# Recognition of a Bacteroides IPT/TIG domain by a nanobody

The target was an IPT/TIG domain of the *Bacteroides ovatus* protein BACOVA_02650. Its binding site combined hydrophobic strand residues and accessible backbone with loops bearing charged side chains.

Target sequence: PYITRISATYPIKPGDQMTVIGGNFYEVQAVYLSTEQPAKDGTRPVDVQEITNYEVNNKYSQITLTAPA

Starting nanobody: EVQLVESGGGLVQPGGSLRLSCAASGFTDDYSVDSWVRQAPGKGLEWIGRIDFLGNTKYNPSLKSLVTISRDNSKNTLYLQMNSLRAEDTATYYCARSAFEAYGFIIIFGGLDYWGQGTTVTVSS

Here is the predicted structure of the unmutated complex.
Amino acid sequence: PYITRISATYPIKPGDQMTVIGGNFYEVQAVYLSTEQPAKDGTRPVDVQEITNYEVNNKYSQITLTAPA
Amino acid sequence: EVQLVESGGGLVQPGGSLRLSCAASGFTDDYSVDSWVRQAPGKGLEWIGRIDFLGNTKYNPSLKSLVTISRDNSKNTLYLQMNSLRAEDTATYYCARSAFEAYGFIIIFGGLDYWGQGTTVTVSS
């Protein structure tokens, strides 16, 4: 998978809808939201929360999720 | 060099137990091997389960009673414990690492981009 942008209303509040725009979302198994920006070199962020109620569109190019608390 | 090496396969009697290991090396990030998949002779791939970077496990519902996945991060090693094995569990067992993408505050896992060579388990009376 790859991400090109995130569409959301900022500042993001619990319950807000977010759209992750990218491609190759065919086999998405898990989505996490970090409290700090993850390093792009693959360094694991310390504080993350799994998002379980996400949806992938029928073109596998967008993931819609609800911001948690 | 990224390497995933499975071990622990072999012949086991029905009803028996077996623990498979997957040693990972060469990754430059904190995301390690997380998944097990198997392929019975003449069949397609069957996902067994994964353990995420929080330590939470998810399993194929049809296999959940048979298997337990664990990980020892100090050894960069993934384990698959299998119990009450049946002839239909005869397969080549692969460990693998999930592909991921991180952007802003979002991390996505999906697909498997690094695979081991497999270890063969034969369950036969």

All structures and binding effects described here were predicted by computation, and none was measured. Residues are numbered sequentially along each chain, without an antibody numbering scheme.

Initially, the binder's CDR3 loop formed backbone hydrogen bonds along the target segment from Glu27 to Ser34, while its Ile106 and Ile108 rested against hydrophobic side chains. CDR2 covered target Tyr32 and Val48, and CDR1 met target Gly42 and Arg44. Each mutant was made from, and compared with, the reference, meaning the best design up to that point.

## D30S, E101S and F105Q

Combining D30S in CDR1 with E101S and F105Q in CDR3 gave a slightly better predicted binder, which became the reference. Binder Ser30 added hydrogen bonds to target Gly42 and Arg44. Binder Ser101 preserved the glutamate's bond to the target Ile3 backbone but lost contact with Pro1. At binder position 105, phenylalanine had lain against target Thr35, Glu36 and Gln37, whereas glutamine bonded further to the Ser34 backbone. The added polar contacts may have helped, although no substitution was tested alone.

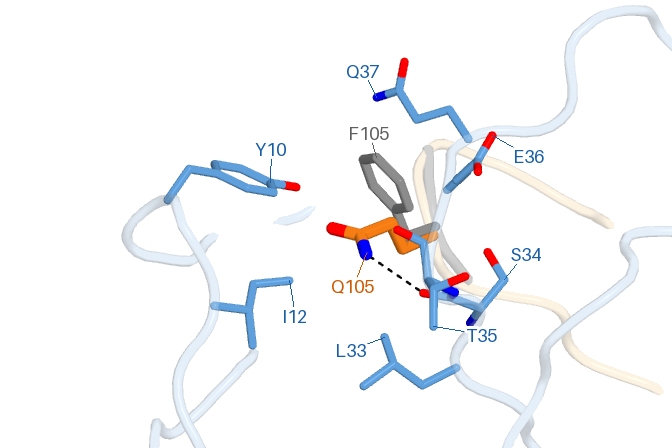
F105Q is shown with the old side chain gray, the new one orange and target residues, including Ser34 to Gln37, blue. Each close-up shows one of several predicted models, with close polar atoms joined by dashes; only those that persist from model to model count as bonds in the text.

## V33I

The CDR1 substitution V33I ranked slightly higher and was kept. Valine had made no consistent target contact, but isoleucine reached target Tyr32. Its extra methylene group probably extended the nonpolar packing around a ring already contacted by CDR2.

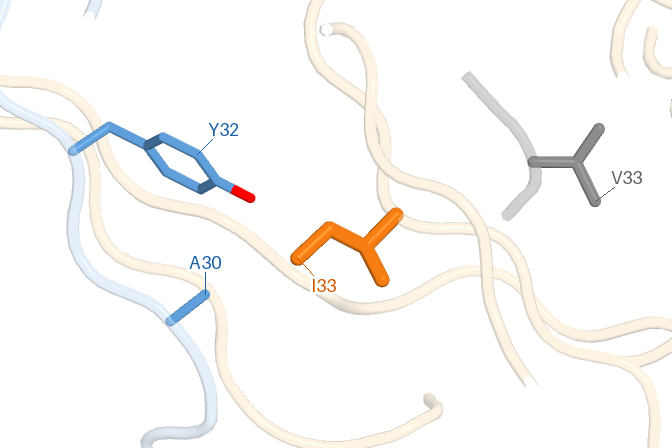
V33I is shown near target Ala30 and Tyr32, with the old binder superimposed on the new pose.

## Q105N and G111P

The CDR3 mutant carrying Q105N and G111P was superior by the score and replaced the reference. Binder Asn105 retained glutamine's bonds to the target Ser34 backbone, gained a hydrogen bond to Tyr10, and packed against Tyr10 and Pro38. The shorter side chain seemed to place its amide well between these groups. Binder Pro111 rested on target Glu27, which glycine had only grazed, and may also have stiffened the loop. Either substitution could have supplied the gain.

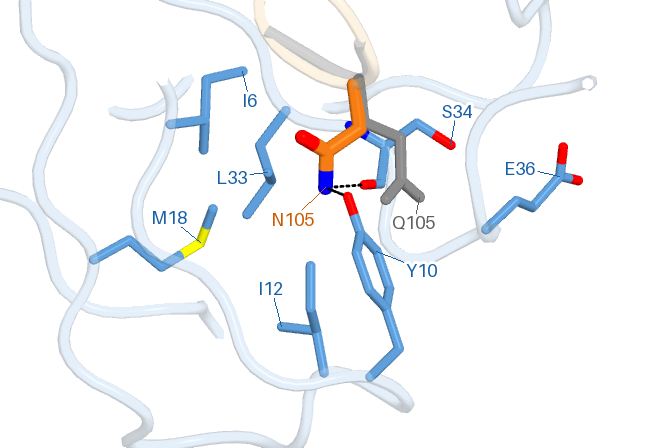
Q105N is shown among target residues including Tyr10, Leu33 and Ser34.

## S32Y and N105Q

Together, S32Y and N105Q produced a poorer predicted binder and were discarded. Neither serine nor tyrosine at CDR1 position 32 engaged the target steadily. Binder Gln105 stayed bonded to target Ser34 but exchanged Tyr10 and Pro38 for Thr35 and Glu36. This was consistent with a preference for the shorter amide, although an indirect effect of S32Y remained possible.

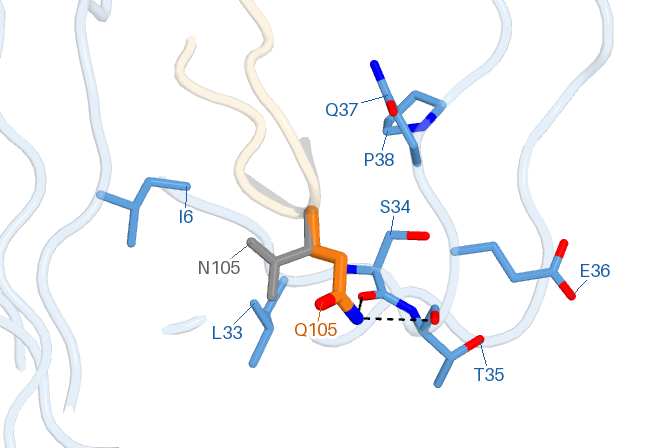
N105Q is shown beside target Ile6 and Leu33 to Pro38.

## N105H and F109Y

The CDR3 pair N105H and F109Y ranked lower, leaving the reference unchanged. Binder Tyr109 reproduced phenylalanine's contacts with target Gln29, Ala30 and Tyr32, and its hydroxyl found no target partner. Binder His105 kept the bonds to target Ser34 but lay against Glu36 and Gln37 instead of Tyr10 and Pro38. Losing the asparagine contacts was a plausible cause, as was a desolvation cost for the hydroxyl.

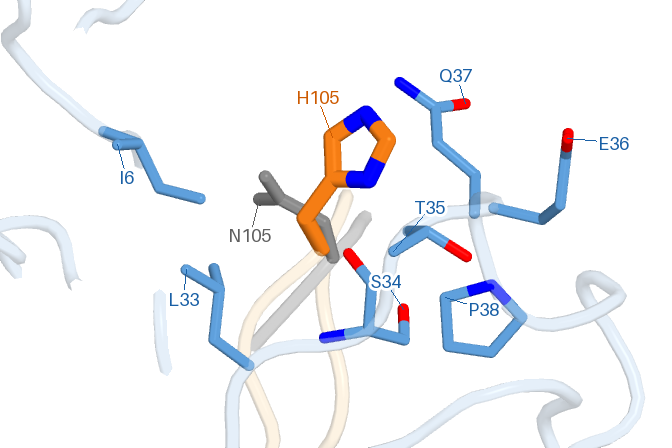
N105H is shown with target residues including Ser34, Glu36 and Gln37.

## S101D and I108V

S101D with I108V was predicted to be very harmful, and neither was retained. In the reference CDR3, Ser101 had touched target Pro1 and Ile3, while binder Ile108 sat among target Pro1, Ile3, Phe25, Val28 and Ile63. The mutant could not be placed reliably, so its contacts were unknown. Valine may have underfilled that hydrophobic cluster, or aspartate may have held a charge too close to it.

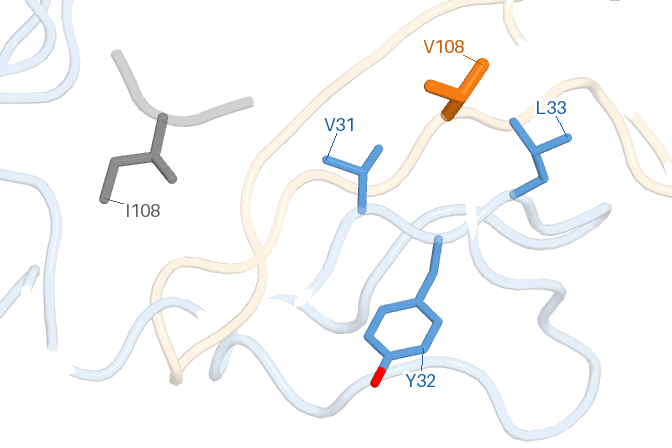
I108V is shown with target Val31, Tyr32 and Leu33, the old binder overlaid on the new pose.

## A102I

A102I in CDR3 ranked about level with the reference and was not adopted. Alanine had only brushed target Ile3 and Arg44, whereas isoleucine packed against Arg44 and Pro45. Added contact with this target loop thus brought no clear predicted benefit.

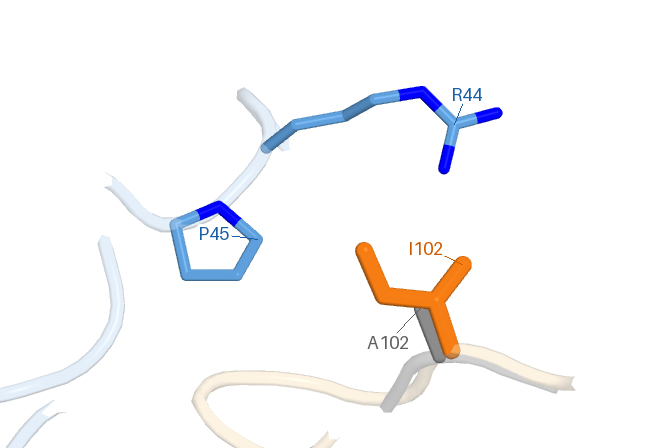
A102I is shown beside target Arg44 and Pro45.

## N105L and G110F

The CDR3 mutant bearing N105L and G110F was inferior by the score and was set aside. Binder Phe110 reached target Pro1, Phe25 and Val28, where glycine had made little contact. Binder Leu105 kept its main-chain bond to target Ser34, but its side chain could form no hydrogen bonds and moved from Tyr10 toward Thr35, Glu36 and Gln37. A salt bridge between binder Arg50 and target Glu50 also disappeared. These polar losses may have outweighed the added packing.

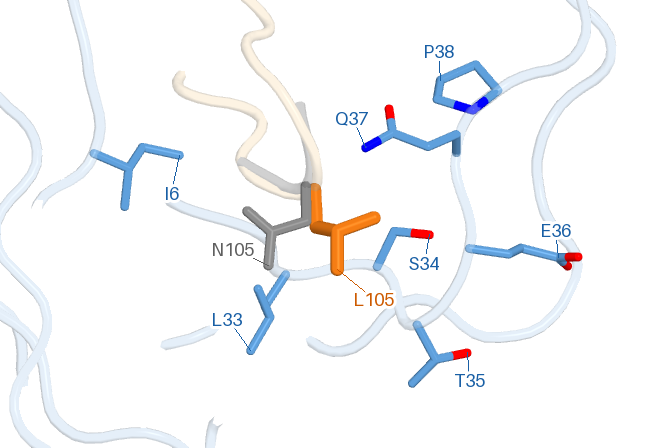
N105L is shown alongside target Ile6 and Leu33 to Pro38.

## R50N, L54V and P111N

R50N and L54V in CDR2, with P111N in CDR3, made a poorer predicted binder, so the reference stood. Binder Asn50 lacked arginine's salt bridge to target Glu50 and its bond to the Gln29 backbone. Binder Val54 lost leucine's packing against target Tyr32 and Val48, and binder Asn111 touched target Tyr26 instead of Glu27. The shorter CDR2 side chains apparently fell short of their partners, though the loss could not be assigned to one substitution.

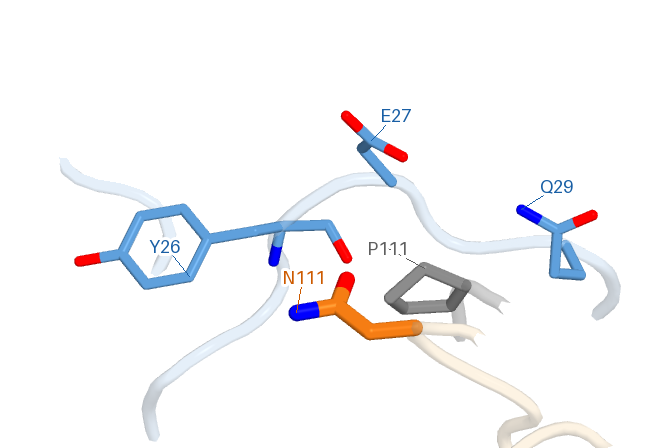
P111N is shown with target Tyr26, Glu27 and Gln29.

## S101E

The reversion S101E was predicted to be harmless but offered no advantage and was not kept. Beyond serine's contacts with target Pro1 and Ile3, glutamate touched Tyr2 and bonded to the Ile3 backbone. Elsewhere, binder Arg50 and Lys58 lost their salt bridges to target Glu50, perhaps offsetting that gain. Negative charge at this position was therefore unlikely, by itself, to explain the result for S101D with I108V.

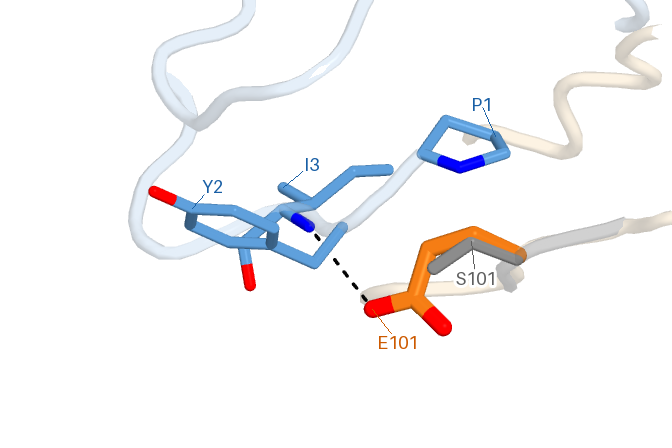
S101E is shown against target Pro1, Tyr2 and Ile3.

## A99S and S101A

A99S and S101A in CDR3 were together predicted to be helpful, and this mutant became the reference. Binder Ser99, like the alanine before it, scarcely reached target Pro1. Binder Ala101 added target Tyr2 to serine's contacts with Pro1 and Ile3. A methyl group may have suited this largely nonpolar patch by covering it without burying a polar group, although Ser99 could have contributed through loop shape.

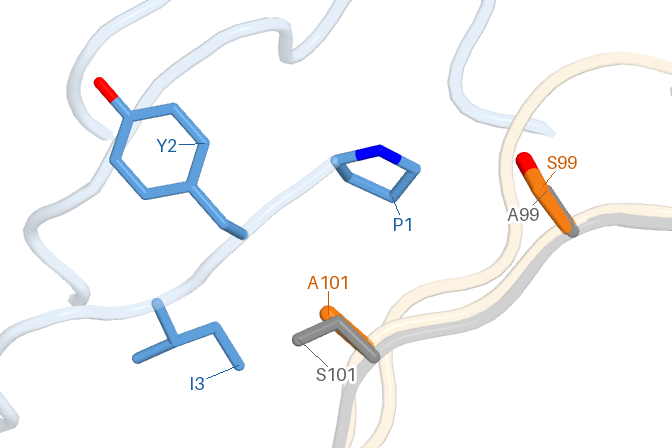
S101A and A99S are shown near target Pro1, Tyr2 and Ile3.

## A101E

A101E was probably inferior by the score, and alanine was retained. Glutamate touched the same target residues, Pro1, Tyr2 and Ile3, and added a hydrogen bond to the Ile3 backbone, while binder Leu54 lost contact with target Val48. The new bond may not have repaid the cost of removing water from a carboxylate, which would also fit the lack of gain from S101E.

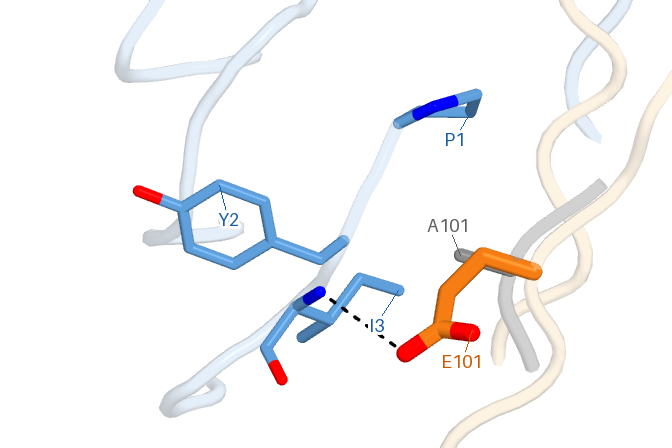
A101E is shown next to target Pro1, Tyr2 and Ile3.

## F53V and I108W

The mutant with F53V and I108W ranked far lower and was rejected. Binder Phe53 in CDR2 had covered target Tyr32 and Val48, and binder Ile108 had occupied the cluster around target Phe25. No dependable pose emerged to show the new contacts. Tryptophan may have been too bulky, or valine too small. Both mutants that replaced binder Ile108 fell sharply, suggesting a close steric fit, but each carried another substitution.

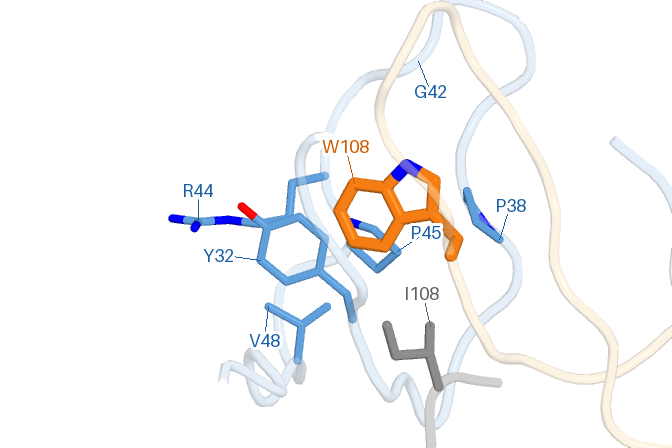
I108W is shown with target residues including Tyr32, Arg44 and Val48, the old binder superimposed on the new pose.

## Y103L

Y103L in CDR3 was about equal by the score and was not carried forward. Tyrosine had spanned target Ile3, Thr4, Arg5 and Ile6, whereas leucine touched only Ile3 and Arg5. The broader reach of the aromatic ring appeared dispensable.

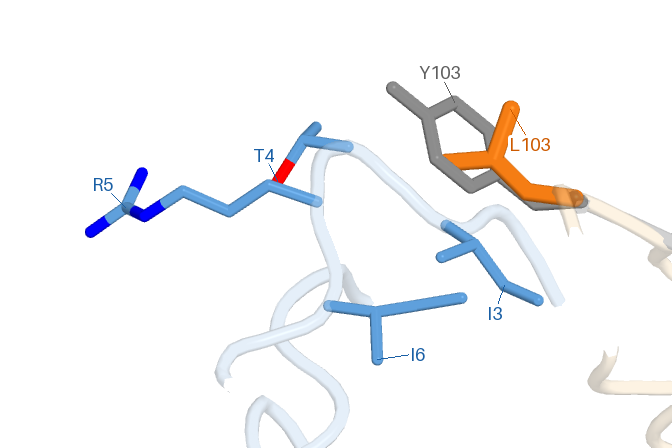
Y103L is shown along target Ile3, Thr4, Arg5 and Ile6.

## The resulting design

The best design was the reference established by A99S and S101A. It differed from the start by D30S, V33I, A99S, E101A, F105N and G111P and was a far better predicted binder, with an interface modelled at moderate confidence.

Final sequence: EVQLVESGGGLVQPGGSLRLSCAASGFTDSYSIDSWVRQAPGKGLEWIGRIDFLGNTKYNPSLKSLVTISRDNSKNTLYLQMNSLRAEDTATYYCARSSFAAYGNIIIFGPLDYWGQGTTVTVSS

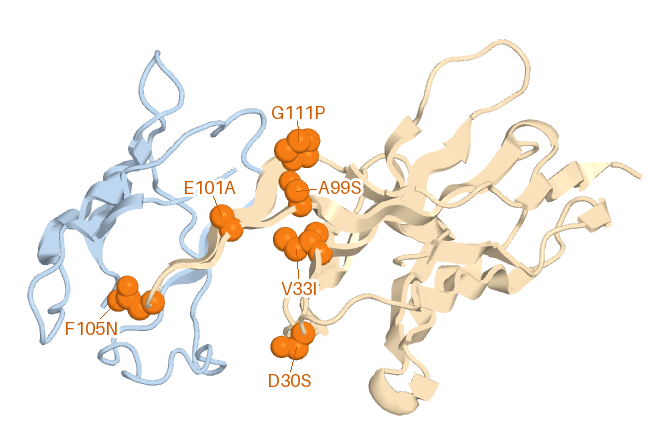
The final complex is shown with the target pale blue, the binder pale orange and side chains that differ from the start as orange spheres.

## What the target favored

The predictions favored a CDR3 whose residues 105, 107 and 109 paired with the target backbone, with binder Ile106 and Ile108 packed into hydrophobic clusters. Asparagine appeared best at binder position 105, where it alone among the residues tried bonded to target Tyr10. The highest-ranked design also had a small nonpolar residue at binder position 101 and proline at 111, while positions 102 and 103 tolerated other hydrophobic side chains.

Outside CDR3, the predictions favored nonpolar binder residues Ile33, Phe53 and Leu54 around target Tyr32, and basic binder residues Arg50 and Lys58 opposite target Glu50. On the evidence of combined substitutions, the binder changes to avoid were resizing Ile108, replacing Asn105 and shortening the CDR2 side chains at positions 50, 53 and 54.